# Mutations in an antibody Fv against a bacterial cytosolic protein

The target was a bacterial cytosolic protein with the sequence: MGIFNTLFSGSNEPKKEKNIQWLPLTTKTQLDDIQSKSLTKTQAIFKHSTRCGISRMVLKQFESDFNLNEDQIDLIFLDLLVYRDISNEIAERFQVMHESPQILIIRNGVVVAHSSHGGINDLDINKYI

The starting Fv, numbered sequentially along its heavy (H:) and light (L:) chains, was: VH: QVQLQESGPGLVKPSETLSLTCTVSGFSVRRSSWHWVRQAPGKGLEWLGVIRKVGSTNYNTPFTSRLTISVDTSKNQFSLKLSSVTAADTAVYYCARGVSGYFLHWGQGTLVTVSS VL: EIVLTQSPDFQSVTPKEKVTITCRASQSVSHSLHWYQQKPDQSPKLLIKHASTLQSGIPSRFSGSGSGTDFTLTINSLEAEDAATYYCQQSYSFTMTFGQGTKLEIK

The two are predicted to dock like this:
Amino acid sequence: MGIFNTLFSGSNEPKKEKNIQWLPLTTKTQLDDIQSKSLTKTQAIFKHSTRCGISRMVLKQFESDFNLNEDQIDLIFLDLLVYRDISNEIAERFQVMHESPQILIIRNGVVVAHSSHGGINDLDINKYI
Amino acid sequence: QVQLQESGPGLVKPSETLSLTCTVSGFSVRRSSWHWVRQAPGKGLEWLGVIRKVGSTNYNTPFTSRLTISVDTSKNQFSLKLSSVTAADTAVYYCARGVSGYFLHWGQGTLVTVSS
Amino acid sequence: EIVLTQSPDFQSVTPKEKVTITCRASQSVSHSLHWYQQKPDQSPKLLIKHASTLQSGIPSRFSGSGSGTDFTLTINSLEAEDAATYYCQQSYSFTMTFGQGTKLEIK
Repeated sequence: MGIFNTLFSGSNEPKKEKNIQWLPLTTKTQLDDIQSKSLTKTQAIFKHSTRCGISRMVLKQFESDFNLNEDQIDLIFLDLLVYRDISNEIAERFQVMHESPQILIIRNGVVVAHSSHGGINDLDINKYI
Repeated sequence: QVQLQESGPGLVKPSETLSLTCTVSGFSVRRSSWHWVRQAPGKGLEWLGVIRKVGSTNYNTPFTSRLTISVDTSKNQFSLKLSSVTAADTAVYYCARGVSGYFLHWGQGTLVTVSS
Repeated sequence: EIVLTQSPDFQSVTPKEKVTITCRASQSVSHSLHWYQQKPDQSPKLLIKHASTLQSGIPSRFSGSGSGTDFTLTINSLEAEDAATYYCQQSYSFTMTFGQGTKLEIK
């Protein structure tokens, strides 16, 4: 404890930044590419609204819990403030009701799992790689 | 298929630590999030907290200073410790598997009585 | 904290009747609301997930509806084995909460 601990107290430990490579989803035609890639590599679409506190909290927890490598899964980010039309296309194409936040796991061209809101942090993405 | 079973002492003295274990069969404890829920006699269900695959936890606000949830992967178990118990902690304690925010598999529950 | 308020607390019902139970959330939970049945001395059993999706193995007389703050569990043509306490639960936030419960008894 002592003087030594007092000098280093207060969480001076550098925050370890996760190097999560988010791939932006900005066009509807990228969905065709995502479906094609999902034949050989799991695709995860994360729908996020930067204005919503619950969406930011869920994303932060997801990133903190994420422990897969870039070669095991593609993480794809959809900004719902800008690209609502793409979210609507996802809902129609995959027959999954739109939610915010929401994650969709795609394998073999179809959604094999999805989760929303606080439930996203219950999802075992490792099951799908 | 997936089965959960609570175990632990049925009687705990006030001010001591309530300690329970949930044994998971038919599923790896490493592959899900696991929750504890309790029910005081004649009362409703109360969510206590969760432990996730990576070991992160979240506890219901009244319990943040007293509750610890942990996992033992070698025994395929997860556990609850609730310190400084009072008679208000008398309840049936359930373990449950979380799936997309809902609780799909439940243990049978175990009654813990806090009494001097 | 998101508070879920169920109504009624208790209802005595006749077999074959239609029963509705409501759950009102203190703020929007979108569709992240689930329903459970608990019989005396048993653990809860999931009935409805995500507001309206019937869980596998649950009889079709059970249905759920609603979104946002107002949700309903409906039992069409009540059967004697449906005597139980029913709970709603939200998973919108990290801190999950349950409603206080609705007890159904058979007349």

All structures and binding outcomes here were computed, and none was checked by experiment.

1. The first variant had serine in place of H:Arg52 and leucine in place of H:Ser100. The arginine had rested against Gln61 and Asn121 (target residues carry no prefix), while H:Ser100 had only grazed His114, Ser115, Gly119 and Asp122. The variant came out far behind the starting baseline in the prediction. It could not be placed reliably on the target. Lost arginine contacts or crowding by leucine could each have been responsible.

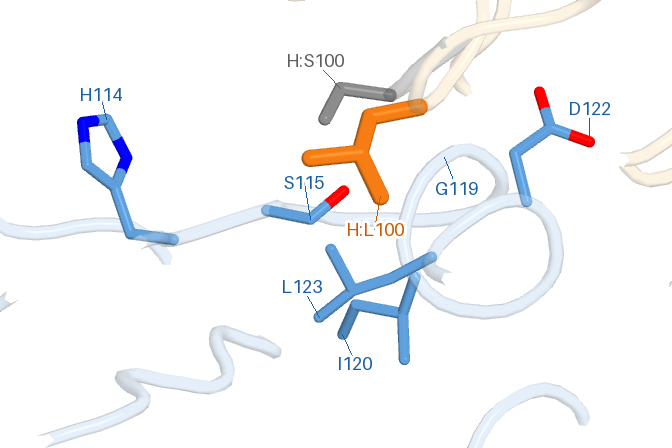
Leucine (new, orange) in place of H:Ser100 (old, gray), overlaid on the earlier pose, with target residues including Ser115 and Asp122 in blue. Each close-up shows one of several predicted models, with close polar atoms joined by dashes; the text follows the consensus of the predictions, so the two can differ.

2. Arginine was put in place of L:Met96, a CDR-L3 residue in marginal contact with Asp122. The result was a far better predicted binder and became the baseline. The arginine formed a salt bridge with Asp122, although L:His31 no longer packed against Glu99. The gain probably came from giving the target's carboxylate a positive partner where there had been a neutral side chain.

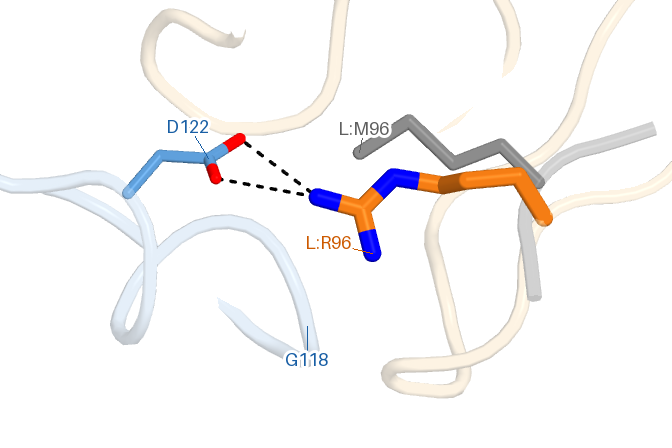
Arginine in place of L:Met96, with target Gly118 and Asp122.

3. This variant carried threonine in place of L:Ser91, whose backbone was hydrogen-bonded to that of Gly118. It came out behind in the prediction, and serine was kept. The backbone bond persisted, so the contacts did not explain the loss. Threonine's extra methyl group may have fitted poorly within CDR-L3.

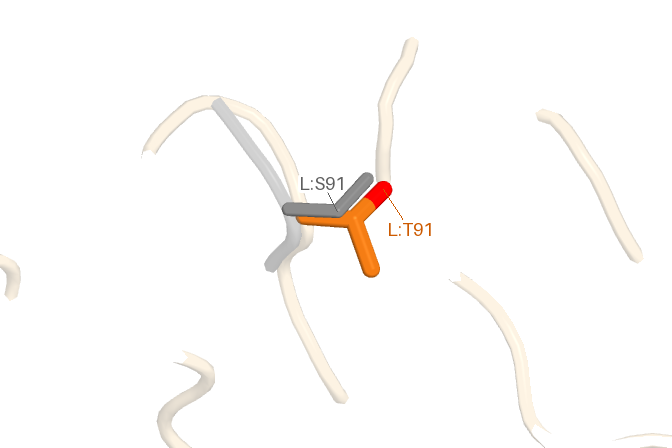
Threonine in place of L:Ser91, with no target residue near enough to show.

4. Tyrosine was tried in place of L:Val29, which lay in CDR-L1 and only brushed His117. Predicted binding was essentially unchanged, and the baseline stood. Tyrosine made equally little contact with His117, and a new hydrogen bond from L:Arg96 to the Gly118 backbone brought no evident benefit. This side chain seemed to contribute little to the interface.

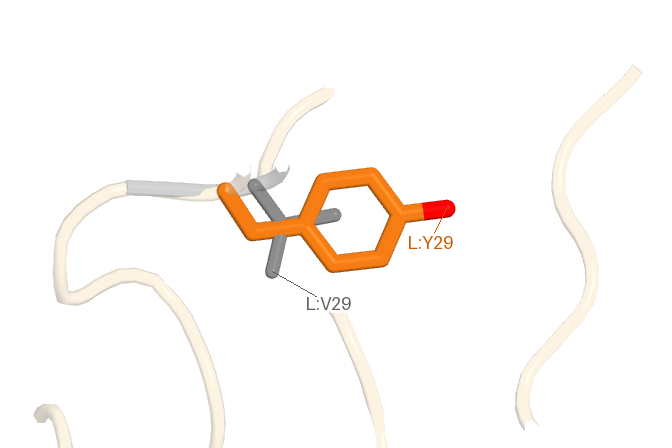
Tyrosine in place of L:Val29, with no target residue within drawing range.

5. Lysine went in place of H:Gly98, a CDR-H3 residue that just reached Asp122. The variant was a poorer predicted binder and was set aside. Lysine lay against Asp122 without forming a salt bridge. Meanwhile, the hydrogen bonds from H:Ser33 to Asp122 and from H:Ser56 to Gln61 disappeared, as did the contact of H:Arg52 with Asn121. The long side chain probably disturbed its neighbours despite its complementary charge.

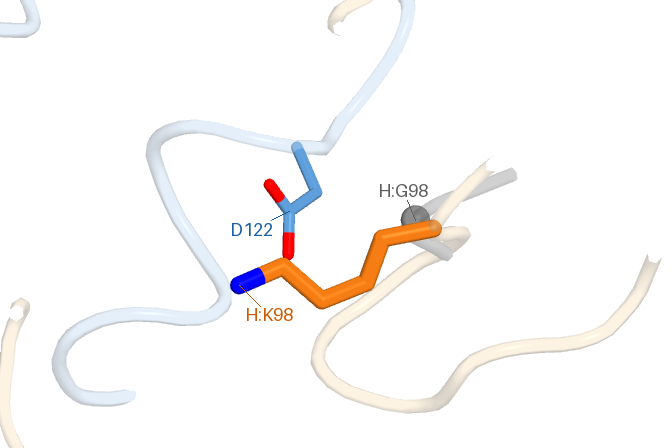
Lysine in place of H:Gly98, beside target Asp122.

6. Lysine in place of H:Arg52 was combined with alanine in place of H:Gly101. The arginine had contacted Gln61, Asp65 and Asn121, and the glycine backbone had hydrogen-bonded to Asp122. The prediction put this pair far behind the baseline, with no dependable bound arrangement. Lysine may have failed to mimic arginine's broad, flat tip, or alanine may have strained CDR-H3; the effects could not be separated.

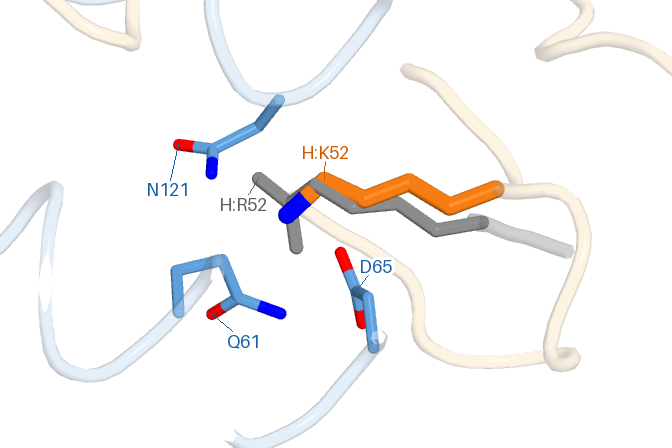
Lysine in place of H:Arg52, with target Gln61, Asp65 and Asn121.

7. Arginine was introduced in place of L:Ser91, a backbone partner of Gly118. This gave a poorer predicted binder, which was not retained. Arginine preserved the backbone bond, added packing and hydrogen bonding to Gly118, and made a salt bridge with Asp122. However, the Fv shifted, losing the contacts of H:Ser33 with Asp122, H:Arg52 with Asn121 and H:Ser56 with Gln61. Together with the threonine result, this suggested little room for anything larger than serine.

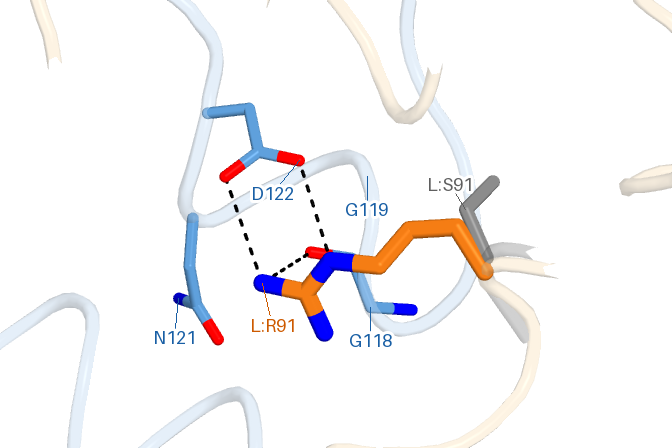
Arginine in place of L:Ser91 near target Gly118 and Asp122, with the earlier binder overlaid on the new pose.

8. The next variant had aspartate in place of H:Asn58 and alanine in place of L:Tyr92. The asparagine had lightly touched Gln61, whereas the tyrosine had lain against Ile54 and His117 and bonded to Gly118 backbone to backbone. Predicted binding fell far behind the baseline, and no convincing complex emerged. Removal of the aromatic ring was a plausible cause, though the added negative charge could also have mattered.

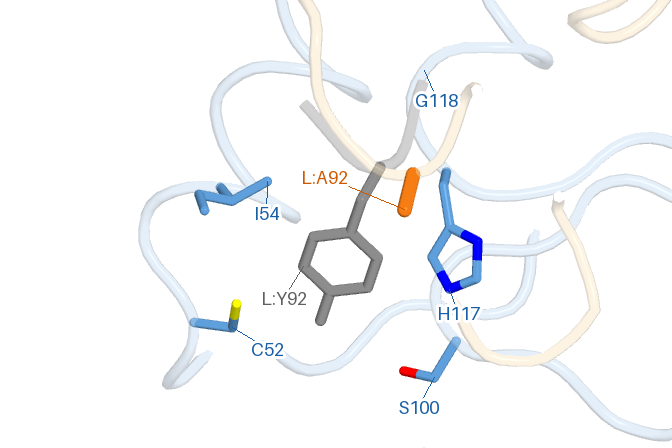
Alanine in place of L:Tyr92, with target Ile54, His117 and Gly118.

9. Tyrosine was put in place of H:Gly98, which had scarcely touched Asp122. The variant was a far poorer predicted binder than the baseline. Its position on the target was uncertain, but the most likely explanation was that a rigid ring fitted beside Asp122 even less readily than flexible lysine had.

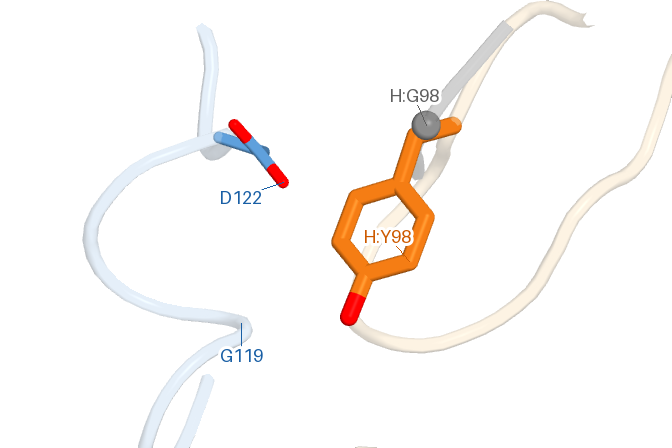
Tyrosine in place of H:Gly98, with target Gly119 and Asp122.

10. Tyrosine in place of H:Gly55 was paired with leucine in place of L:Phe94. The glycine had made no consistent target contact, and the phenylalanine had rested on Met57. The pair came out ahead in the prediction, and both mutations entered the baseline. In a shifted pose, leucine contacted Met57 and Val58, while tyrosine reached Asn12 and Lys15. Hydrogen bonds appeared from H:Asn58 to Gln61 and from L:Arg96 to the Gly118 backbone, and H:Val54 left Asp65. Either a closer fit to the hydrophobic helix surface or the added tyrosine contacts could have helped.

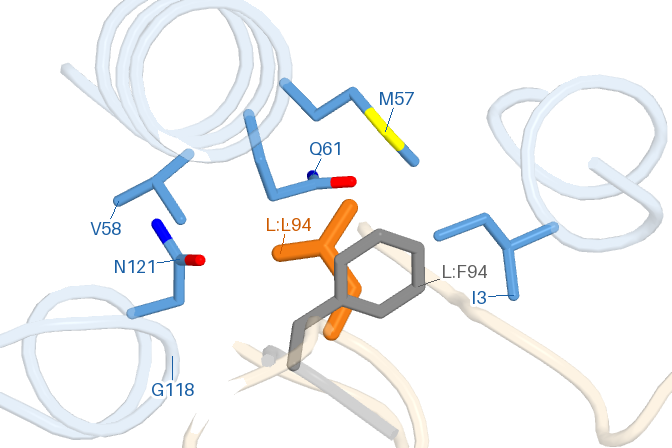
Leucine in place of L:Phe94, with target Met57, Val58 and Gln61.

11. Serine went in place of H:Val54, a CDR-H2 residue that now only skimmed Ser11 and Asn12. A better predicted binder resulted, and the mutation was carried forward. Serine sat against Asp65 and hydrogen-bonded to it, and H:Tyr55 settled on Ser11. H:Arg52 exchanged its Asp65 salt bridge for packing and lost its Gln61 hydrogen bond. A small hydroxyl side chain probably suited this acidic part of the helix better than valine did.

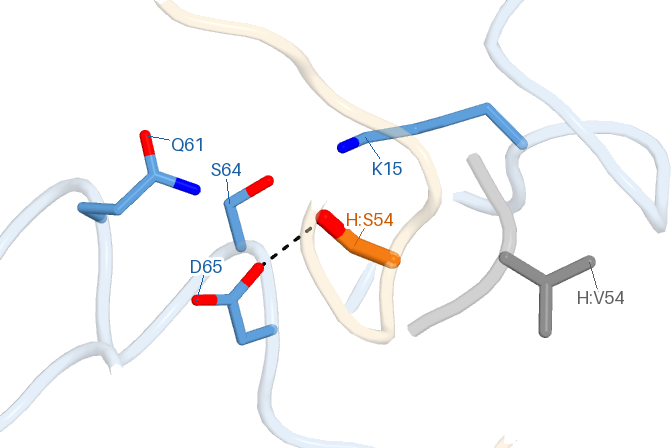
Serine in place of H:Val54 near target Gln61, Ser64 and Asp65, with the earlier binder overlaid on the new pose.

12. This variant had glycine in place of H:Tyr55 and glutamate in place of L:Tyr92. The former tyrosine had touched Ser11, and the latter Ile54, His117 and the Gly118 backbone. The variant finished far behind the baseline in the prediction. Glycine made no lasting contact, and glutamate retained His117 and Gly118 but lost Ile54. Nearby, L:Ser30 switched its hydrogen bond from Glu99 to His117. A charge beside hydrophobic Ile54 was probably unfavorable, though losing H:Tyr55 may have contributed.

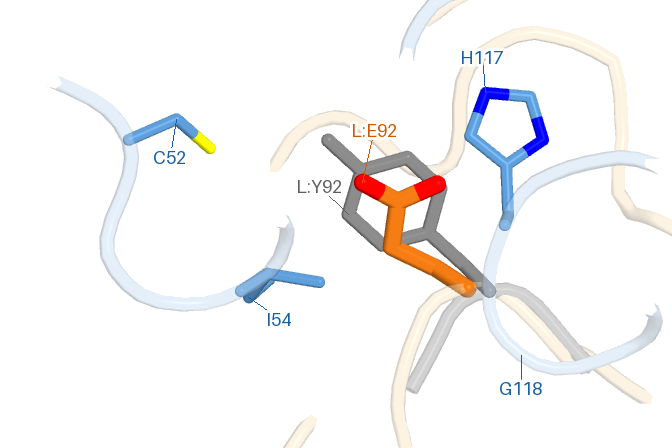
Glutamate in place of L:Tyr92, with target Ile54, His117 and Gly118.

13. Valine alone was tried in place of L:Tyr92, the partner of Ile54, His117 and Gly118. It made a poorer predicted binder, so tyrosine stayed. Valine kept the same partners, while H:Tyr55 moved from Ser11 to Phe8 and other heavy-chain contacts formed near the target's N terminus. The contacts gave no clear explanation, but valine may have covered Ile54 and His117 less fully than the ring.

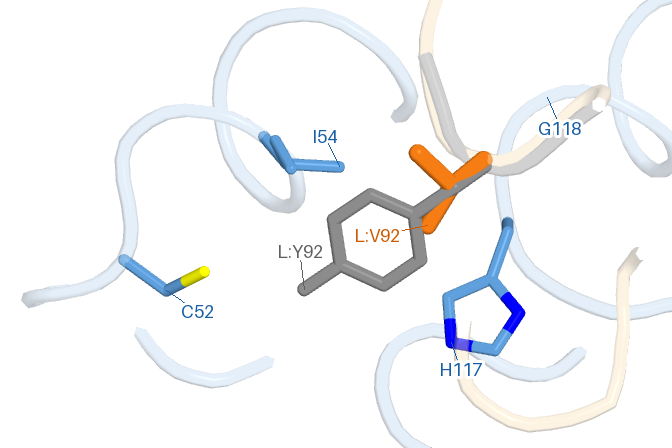
Valine in place of L:Tyr92, with target Ile54, His117 and Gly118.

14. Alanine was introduced in place of H:Gly98, still in glancing contact with Asp122. The variant came out ahead in the prediction and became the baseline. Alanine packed against Asp122, and H:Lys53 replaced H:Arg52 against Asp65. The space apparently accommodated a methyl group, although it had been too small for lysine or tyrosine.

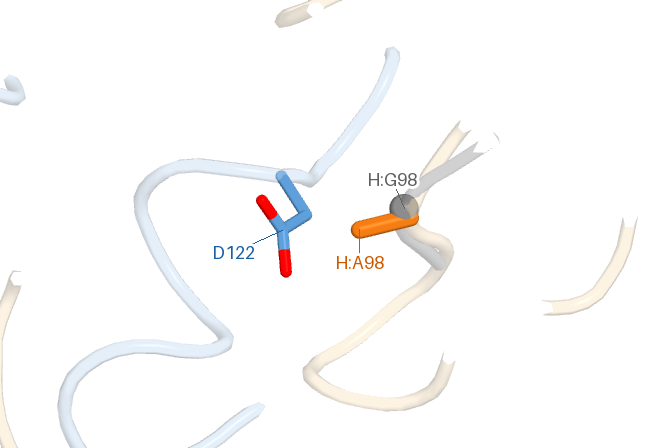
Alanine in place of H:Gly98, beside target Asp122.

15. Isoleucine in place of H:Ser100 was combined with tyrosine in place of L:Leu94. The serine had hydrogen-bonded to Ser115, and the leucine had covered Met57 and Val58. The combination was a far poorer predicted binder and was dropped. Isoleucine touched Ser115 and Leu123 without that hydrogen bond, and tyrosine contacted Met57 and Gln61 but not Val58. H:Ser54 and H:Ser56 both lost hydrogen bonds to Gln61. These losses, from either or both mutations, seemed to outweigh a restored salt bridge between H:Arg52 and Asp65.

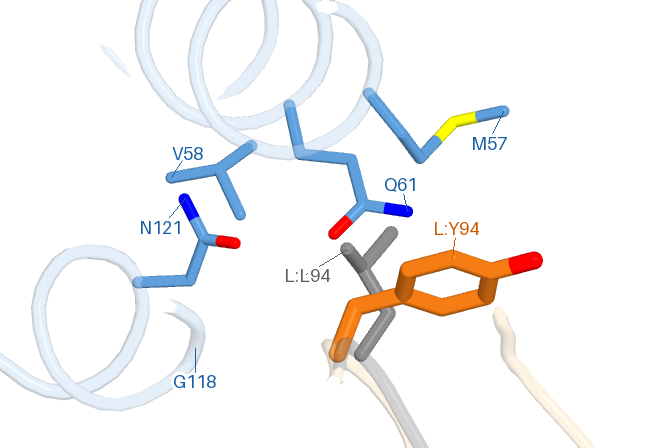
Tyrosine in place of L:Leu94, with target Met57, Val58 and Gln61.

16. Asparagine was put in place of H:Ser100, the hydrogen-bond partner of Ser115. The variant drew level in the prediction, and the baseline was retained. Asparagine bonded to and lay against Ser115, and also hydrogen-bonded to the His114 backbone. The added contacts may only have offset the cost of burying a larger polar group.

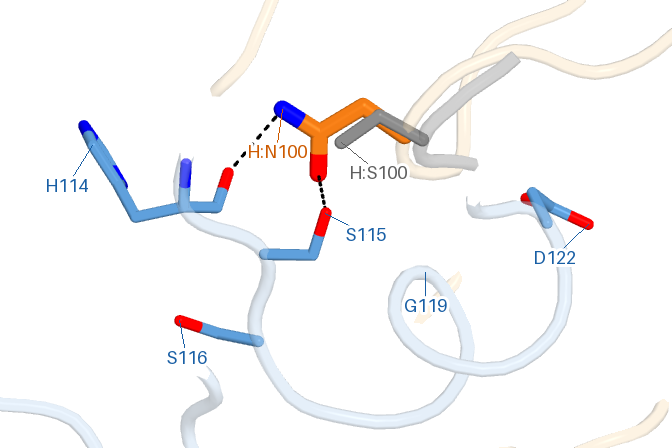
Asparagine in place of H:Ser100, with target His114 and Ser115.

The best design was variant 14, a far better predicted binder than the start. It carried L:Arg96, L:Leu94, H:Ser54, H:Tyr55 and H:Ala98, and its sequence was: VH: QVQLQESGPGLVKPSETLSLTCTVSGFSVRRSSWHWVRQAPGKGLEWLGVIRKSYSTNYNTPFTSRLTISVDTSKNQFSLKLSSVTAADTAVYYCARAVSGYFLHWGQGTLVTVSS VL: EIVLTQSPDFQSVTPKEKVTITCRASQSVSHSLHWYQQKPDQSPKLLIKHASTLQSGIPSRFSGSGSGTDFTLTINSLEAEDAATYYCQQSYSLTRTFGQGTKLEIK

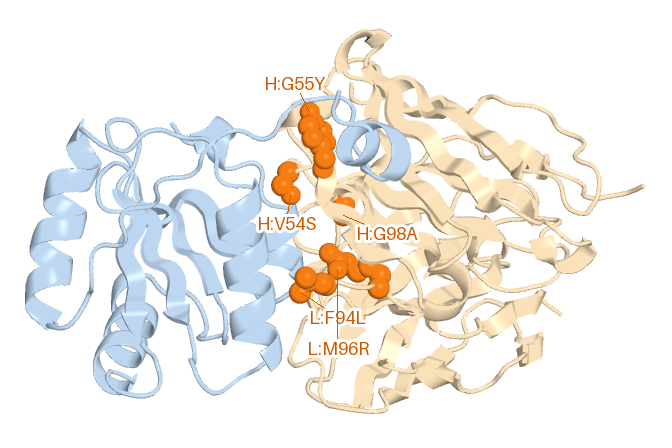
The final complex, with the target pale blue, the binder pale orange and side chains that differ from the start as orange spheres.

The predictions favored a binder built around target Asp122. The largest gain came from a positive partner for it, L:Arg96, alongside hydrogen bonds from H:Ser33 and the H:Gly101 backbone; the small H:Ala98 added packing. At Ile54, His117 and Gly118, they favored a small L:Ser91 and an aromatic L:Tyr92, both bonded to the target backbone. Along the helix, a small polar H:Ser54 suited Gln61, Ser64 and Asp65. Hydrophobic L:Leu94 on Met57 and Val58 and aromatic H:Tyr55 near Ser11 were favored as a pair, and either serine or asparagine served at H:100 opposite Ser115.

The predictions argued against bulky residues at H:98, larger ones at L:91 and removal of the ring at L:92. Replacing H:Arg52 or making H:100 hydrophobic also appeared risky, although each was tested only alongside another mutation. Additional contacts, even salt bridges, did not ensure better predicted binding when established hydrogen bonds were displaced.